# Shaping a minibinder against L-rhamnose mutarotase

The target is L-rhamnose mutarotase from Bacteroidota, an enzyme that interconverts the α and β forms of the sugar rhamnose.

Target sequence, possibly one domain of the protein: MQNSFNRYCKTMELRNDGALIEAYKKIHAKGAAWPEITQGMKEVGILDMEIYLFGNKLFMIMDTVADFDHNKAMEELAMKPRQSEWEAYVAKFQDASAEATADQKWQLMERIYKMNE

The site lies mainly on the target's helices from N71 to Y89, the loop between them, and another loop around E99. A helical minibinder of 91 residues presents its first two helices to this surface.

Starting binder: DEEYLRAVFRLRARAAIRRIVRAAREGGGESPEDIIARALRRFVRQAEDLRARLAEEGDLDEDARAAFERLYREALRRIVDEGREELRRQQ

Predicted structure:
């Protein structure tokens, strides 16, 4: 098989406030995640997710099942238990509308290089 | 607070309407009424779960409860009205 998973790389900006940035890091620390959020992501075919921070900019790597329909999966994710509560909760840290979905906030990045093609 | 609840209900209503539109486009033979009913049942269950959790946490005083019920009814009506409108466009 040519590909056993898909990879999406996305970016977002946090509000440029040191205290808010530190609080954002804390709510994503090991053991701090809401179990329902992780479960909802797994149910729609997300295999793993890592979020990196530089200044106030976030970089997210999202690995998915090979037969992943991204837009359908994001629509399903928005309906999962507590997803809207989590999105409304984290909005105070983000440089985006509180009423925007996660899919509207995270911008897909263009891959400009891959060594092994 | 009321701003948080407003965001939650607006996000949920938008998600429900998007799901209604997708279900209609997939053409599974389900009637418009059944598509909307299914979306509403999910919305109502999630609202009931949220209400219960807020009450358990002591976050549902009289003002918060009034705001909750107002925003809940507003979101329900929005899902029905906009959901029906979207289904008419596709049929």
């Amino acid at each position: 098989m040519q590909n056993s998973f898909n990879r999406y790389c996305k970016t977002m900006e946090l509000r440029n406030d040191g205290a808010l940035i530190e609080a954002y890091k804390k709510i994503h620390a090991k053991g701090a995640a809401w179990p329902e959020i992780t479960q909802g992501m797994k149910e729609v075919g997300i295999l793993d997710m890592e979020i990196y921070l530089f200044g106030n900019k976030l970089f997210m790597i999202m690995d998915t099942v090979a037969d992943f329909d991204h837009n359908k999966a994001m629509e399903e994710l928005a309906m999962k238990p507590r997803q809207s509560e989590w999105e409304a909760y984290v909005a105070k840290f983000q440089d985006a509308s509180a009423e925007a979905t996660a899919d509207q906030k995270w911008q897909l990045m263009e891959r400009i290089y891959k060594m092994n093609e | 607070d009321e701003e948080y609840l407003r965001a939650v209900f607006r996000l949920r209503a938008r998600a429900a309407i998007r799901r209604i539109v997708r279900a209609a486009r997939e053409g599974g033979g389900e009637s418009p009424e059944d598509i909307i009913a299914r979306a509403l049942r999910r919305f109502v269950r999630q609202a009931e779960d949220l209400r219960a959790r807020l009450a358990e946490e002591g976050d549902l005083d009289e003002d918060a409860r009034a705001a909750f019920e107002r925003l809940y009814r507003e979101a329900l009506r929005r899902i029905v009205d906009e959901g029906r409108e979207e289904l008419r466009r596709q049929q």

All structures and binding effects here are computed and would need testing by experiment. Each candidate mutates the binder and is compared with the baseline, the best design so far, which changes only where stated.

## Around target E85 and S84

Binder R53 forms a salt bridge with target E85 but lies against the target's positively charged R82. What does R53Y do?

Prediction: The modelled interaction gets much weaker, and no reliable binding pose emerges. The salt bridge probably matters more than the nearby repulsion.

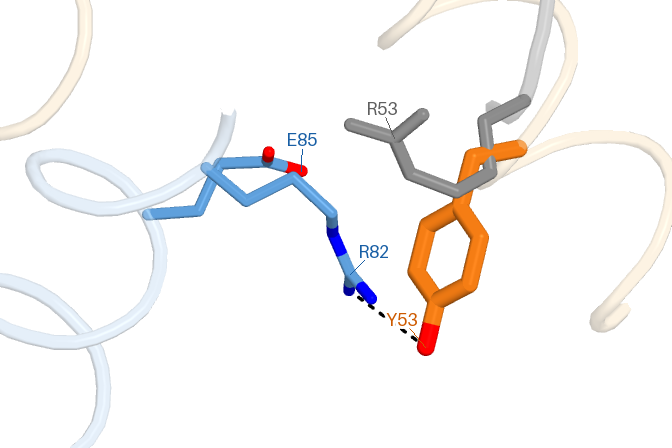
Binder mutation R53Y near target R82 and E85, with the old side chain gray, the new one orange and target residues blue. In every panel, a dashed line is a polar contact in that particular model; the text follows the consensus of the predictions, so the two can differ.

Binder Y4 rests on target E85, A88 and Y89. How does Y4L fare?

Prediction: Again the modelled interaction is far weaker, with no trustworthy pose. Leucine may be unable to cover this patch as the broad tyrosine ring does.

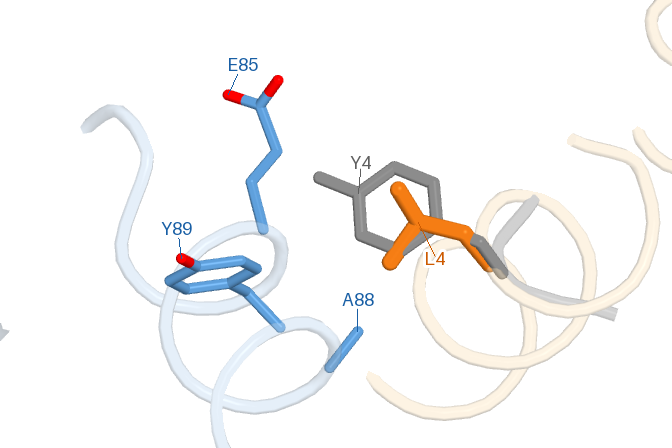
Y4L beside target E85, A88 and Y89.

Binder L11 nestles against target S84, E99 and T101. What follows from L11F?

Prediction: The modelled interaction weakens. The ring meets target A78, S84 and E87, while binder A7, R14 and A15 each lose contact with a partner. The extra bulk seems to displace the helix.

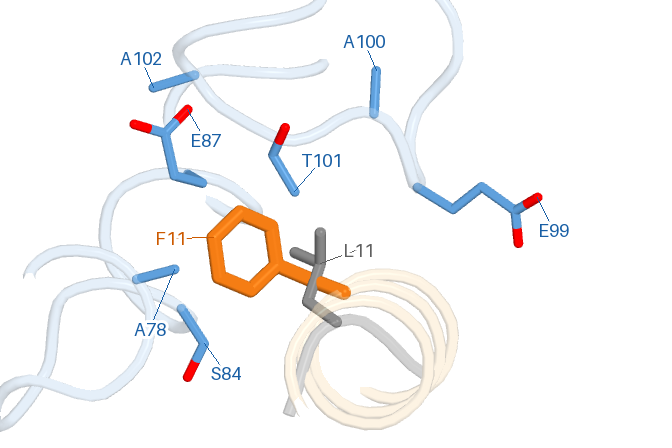
L11F among target A78, S84, E87, E99 and T101.

## Target M79 and the facing helices

Binder R19 has no lasting contact with the target. What about R19F?

Prediction: The modelled interaction gets stronger, and R19F enters the baseline. The ring settles on target M79, likely burying greasy surface, although binder R12 loses its hydrogen bond to target S84.

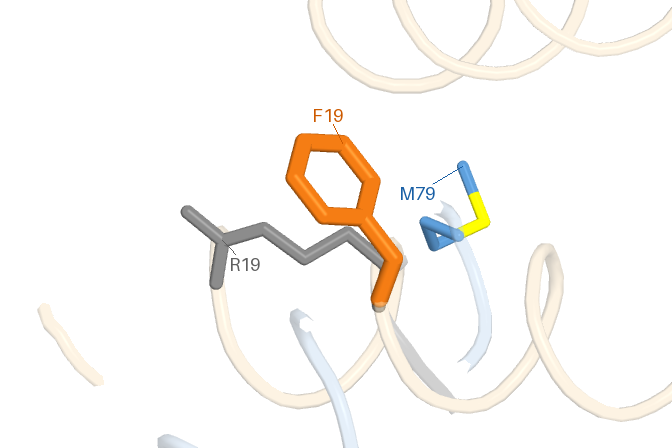
R19F beside target M79.

Binder L50 leans on target E85. What changes with L50Y?

Prediction: The modelled interaction holds about steady. Tyrosine also leans on E85, and a new salt bridge from binder R42 to target E76 brings no clear net gain.

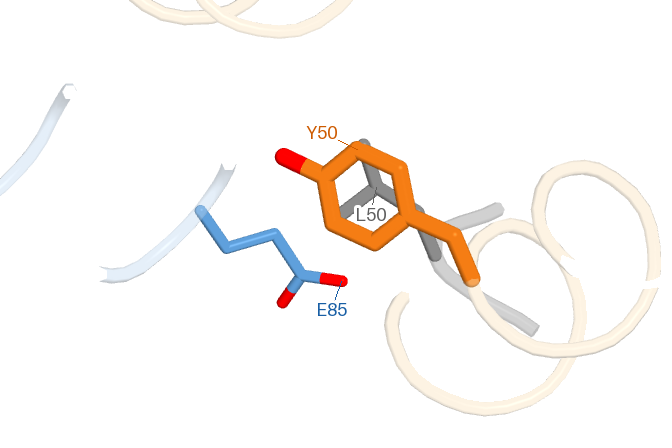
L50Y beside target E85.

Binder R53 still pairs with target E85, next to target R82. How does R53H compare?

Prediction: A weaker modelled interaction results. Histidine only grazes R82, the salt bridge disappears, and binder Y4 loses its backbone hydrogen bond to target E85. Like tyrosine, histidine is probably a poor substitute for a long, positive side chain.

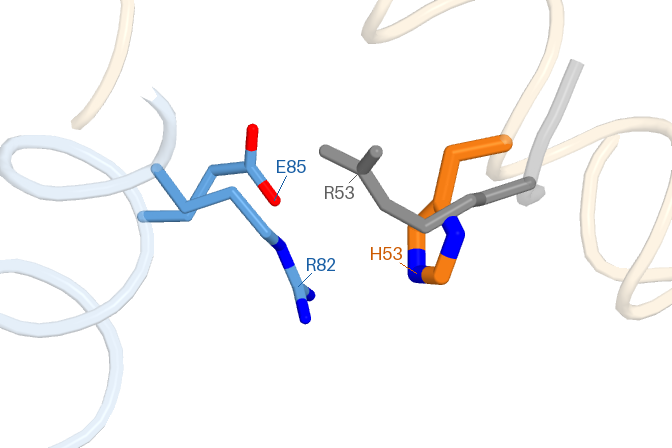
R53H near target R82 and E85.

## The pocket by target S84 and the backbone of M79

Binder L11 now touches target S84, A88, E99, A100 and T101. What happens with L11E?

Prediction: The modelled interaction weakens sharply, leaving no dependable pose. Burying a negative charge near target E87 and E99 is likely costly.

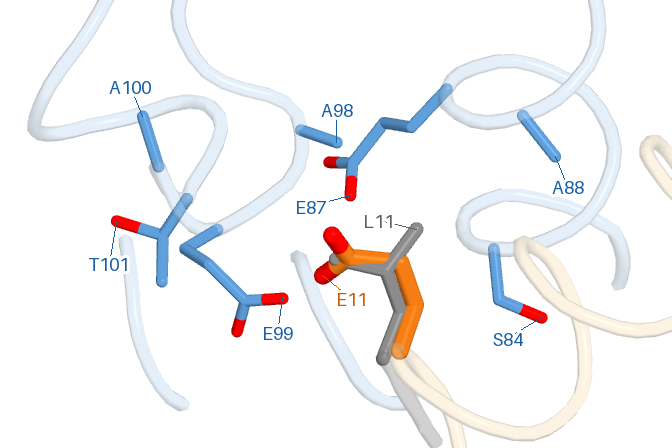
L11E among target S84, E87, A88 and E99.

Binder Q46 hydrogen-bonds to the backbone of target M79. Does Q46D make a difference?

Prediction: The modelled interaction is essentially unchanged. Aspartate merely brushes M79, and binder Y4 loses its hydrogen bond while binder A7 gains contact with target A88. The bond from position 46 seems dispensable here.

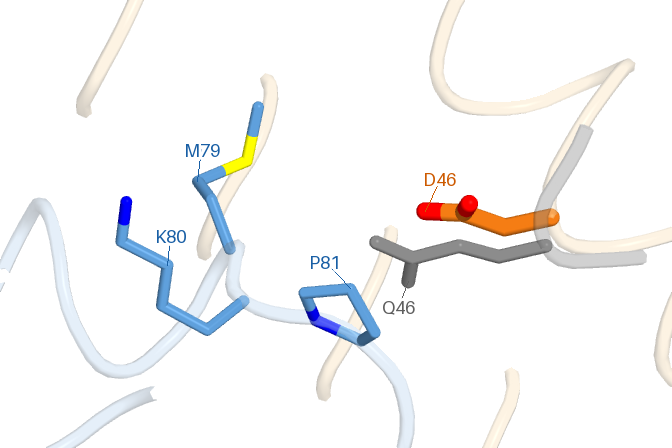
Q46D near target M79, K80 and P81.

Suppose binder L11, lying between target S84 and the E99 loop, becomes histidine. Where does L11H lead?

Prediction: To a weaker modelled interaction. Histidine hydrogen-bonds to the backbone of target A98, E99 and A100, but binder Y4 loses its bond to target E85. The new bonds may not repay the cost of burying a polar ring.

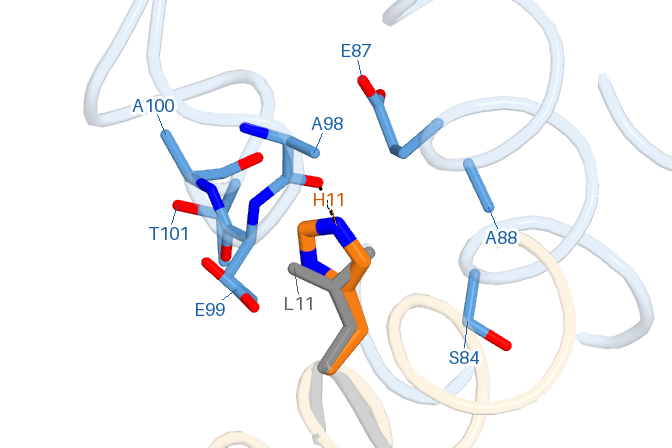
L11H among target S84, A98, E99 and A100.

Binder R10 lies on target E99 and forms a salt bridge with it. What is the effect of R10I?

Prediction: Little changes in the modelled interaction. Isoleucine keeps the contact without the charge, suggesting that this salt bridge contributes little.

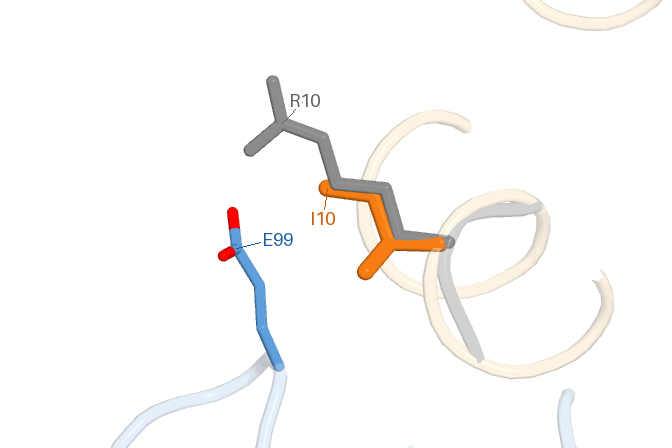
R10I beside target E99.

Back at binder Q46 and its hydrogen bond to target M79, what does Q46N bring?

Prediction: The modelled interaction strengthens, so Q46N joins the baseline. The same backbone bond forms, and the contacts alone don't explain the gain. A shorter amide may give up less flexibility on binding.

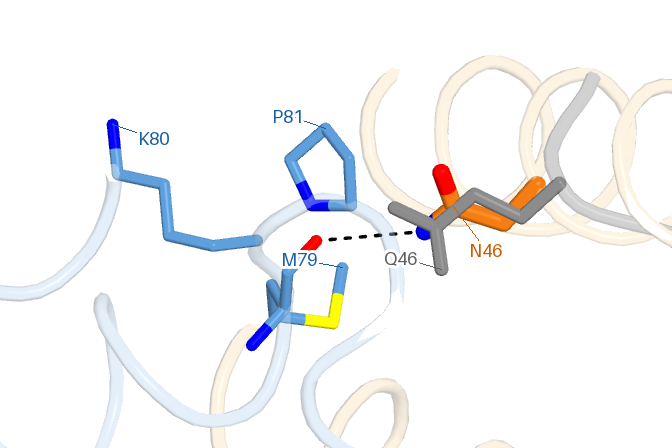
Q46N near target M79, K80 and P81.

## Along the helical face

Binder Y4 grips target E85, A88 and Y89, and L11 sits by target S84. Binder R18 skims target E75, T101 and Q104, while R42 rests on target M79. What if Y4K, L11M, R18D and R42M come together?

Prediction: The modelled interaction becomes far weaker, without a credible pose. Losing Y4 is a plausible cause, given Y4L, but no mutation can be singled out.

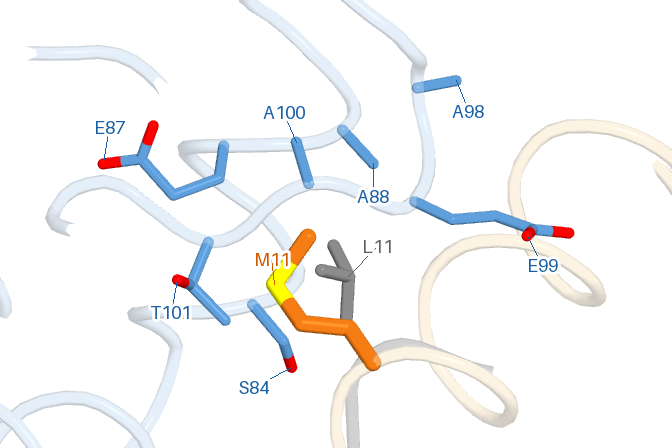
L11M among target S84, A88, E99 and T101.

Binder L11 contacts target S84, A88, E99 and T101. How does L11N do?

Prediction: The modelled interaction gets weaker. Asparagine touches only S84, which binder V8 no longer reaches. New contacts from binder A7 and R10 apparently fail to replace leucine's packing.

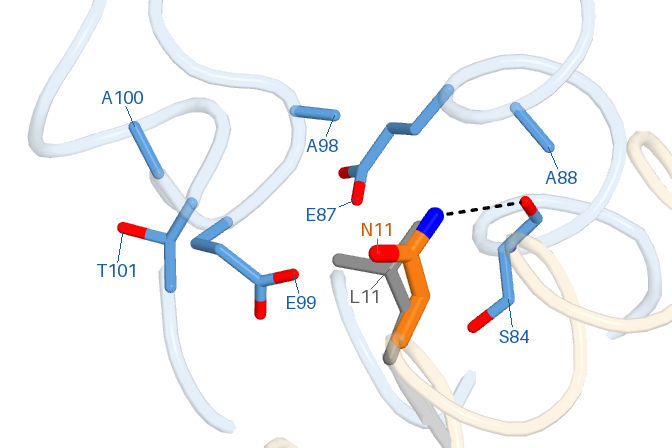
L11N among target S84, A88, E99 and T101.

Binder R14 hydrogen-bonds to target E99 and Q104, and A16 touches target M79. Binder R22 and R53 form salt bridges with target E75 and E85, respectively. What comes of combining R14N, A16W, R22K and R53Q?

Prediction: A much weaker modelled interaction, with no convincing pose. Removing R53's charge or crowding M79 with tryptophan could be responsible, but the effects cannot be separated.

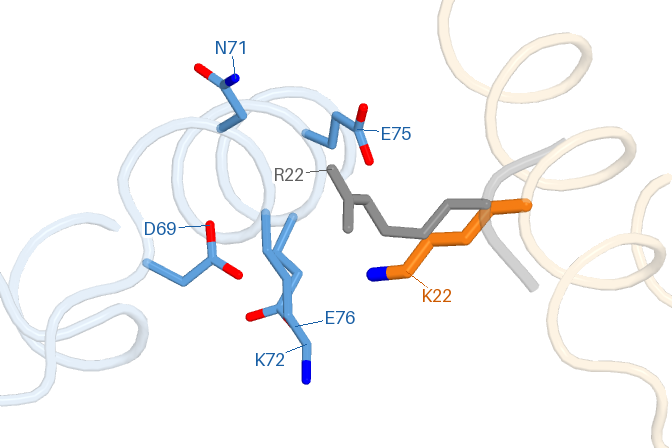
R22K near target K72, E75 and E76.

## The contacts at target S84, E85 and M79

Binder R12 lies against target S84 and pairs with target E85. What does R12P do?

Prediction: The modelled interaction loses a great deal of strength. Proline still touches S84, but the salt bridge goes and binder V8 and L11 stop packing on S84. Proline lacks a backbone NH and probably distorts the helix.

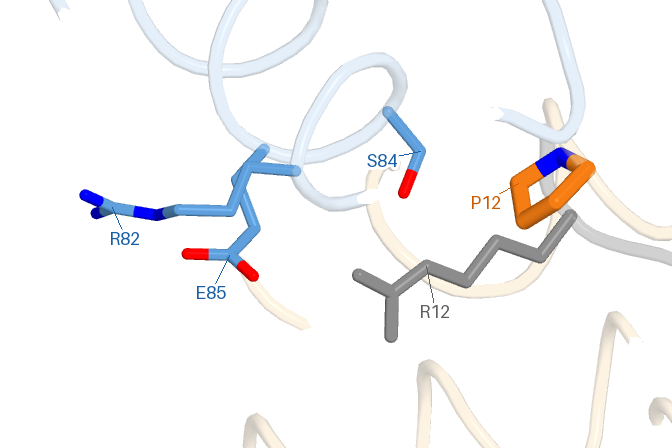
R12P near target R82, S84 and E85.

Binder L50 remains against target E85. How does L50F turn out?

Prediction: The modelled interaction grows stronger, and the baseline takes up L50F. The ring rests on E85, as binder R12 now does too, while binder L11 leaves target S84. Broader packing may help, though the contacts don't explain why tyrosine gave no gain on an earlier baseline.

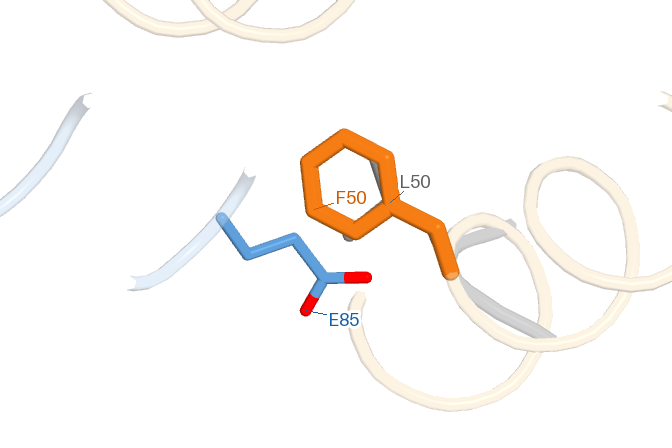
L50F beside target E85.

Binder L11 now contacts target E87, A88 and T101, and R12 touches target S84 and pairs with E85. Binder R42 rests on target M79 near K80, while L71, in the third helix, has no stable target contact. What do L11N, R12A, R42I and L71F do together?

Prediction: The modelled interaction is stronger, and all four pass into the baseline. Binder N11 hydrogen-bonds to the backbone of target S84, and binder A12 bonds to S84 through its own backbone. Binder I42 covers target M79 without repelling K80, and F71 stays off the interface. Since L11N alone did worse earlier, its effect may depend on its neighbours. No single mutation can claim the gain.

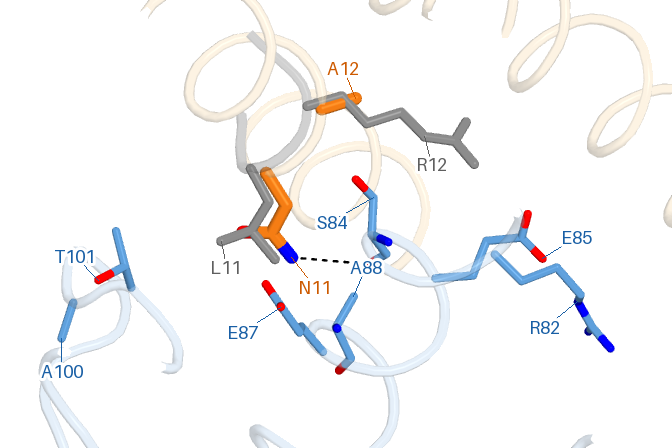
L11N and R12A near target S84, E85 and E87.

Binder N46 holds the backbone of target M79 by a hydrogen bond. What about N46P?

Prediction: The modelled interaction weakens, and proline makes no persistent target contact. Because aspartate was tolerated without that bond, strain in the helix likely contributes.

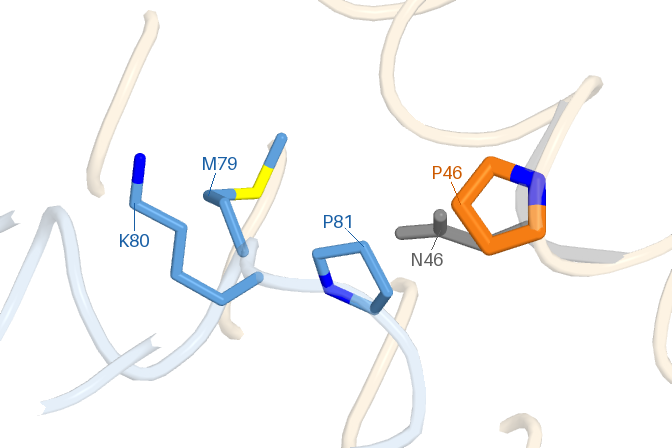
N46P near target M79, K80 and P81.

## What this target wants

The best design carries L11N, R12A, R19F, R42I, Q46N, L50F and L71F. Its modelled interaction is far stronger than the starting binder's, and its interface is predicted with confidence.

Final binder: DEEYLRAVFRNAARAAIRFIVRAAREGGGESPEDIIARALRIFVRNAEDFRARLAEEGDLDEDARAAFERFYREALRRIVDEGREELRRQQ

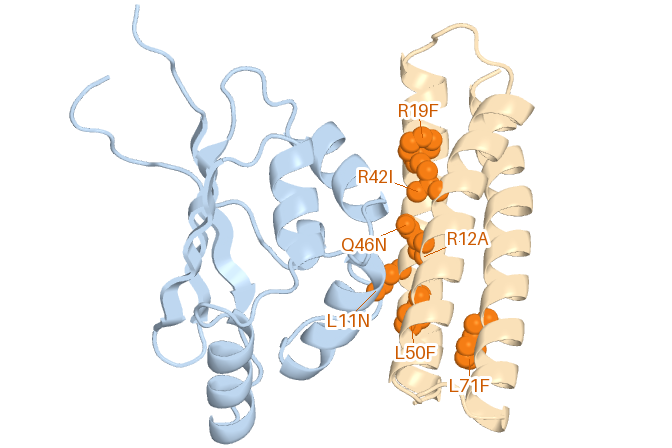
The final complex, with the target pale blue, the binder pale orange and the mutated side chains as orange spheres.

The predictions favor a hydrophobic cover for target M79, with phenylalanine at binder position 19, and a short amide at binder 46 reaching M79's backbone. Around target E85, they favor binder Y4, F50 and the positive R53. Binder N11, A12 and I42 are supported only as part of a combination. Binder R18, R22 and E26 pair with the target's charged E75 and K72, though none is tested alone, while the charge at binder 10 appears optional.

The predictions argue against replacing binder Y4 or R53, placing a negative charge or a ring at binder 11, and putting proline at binder 12 or 46.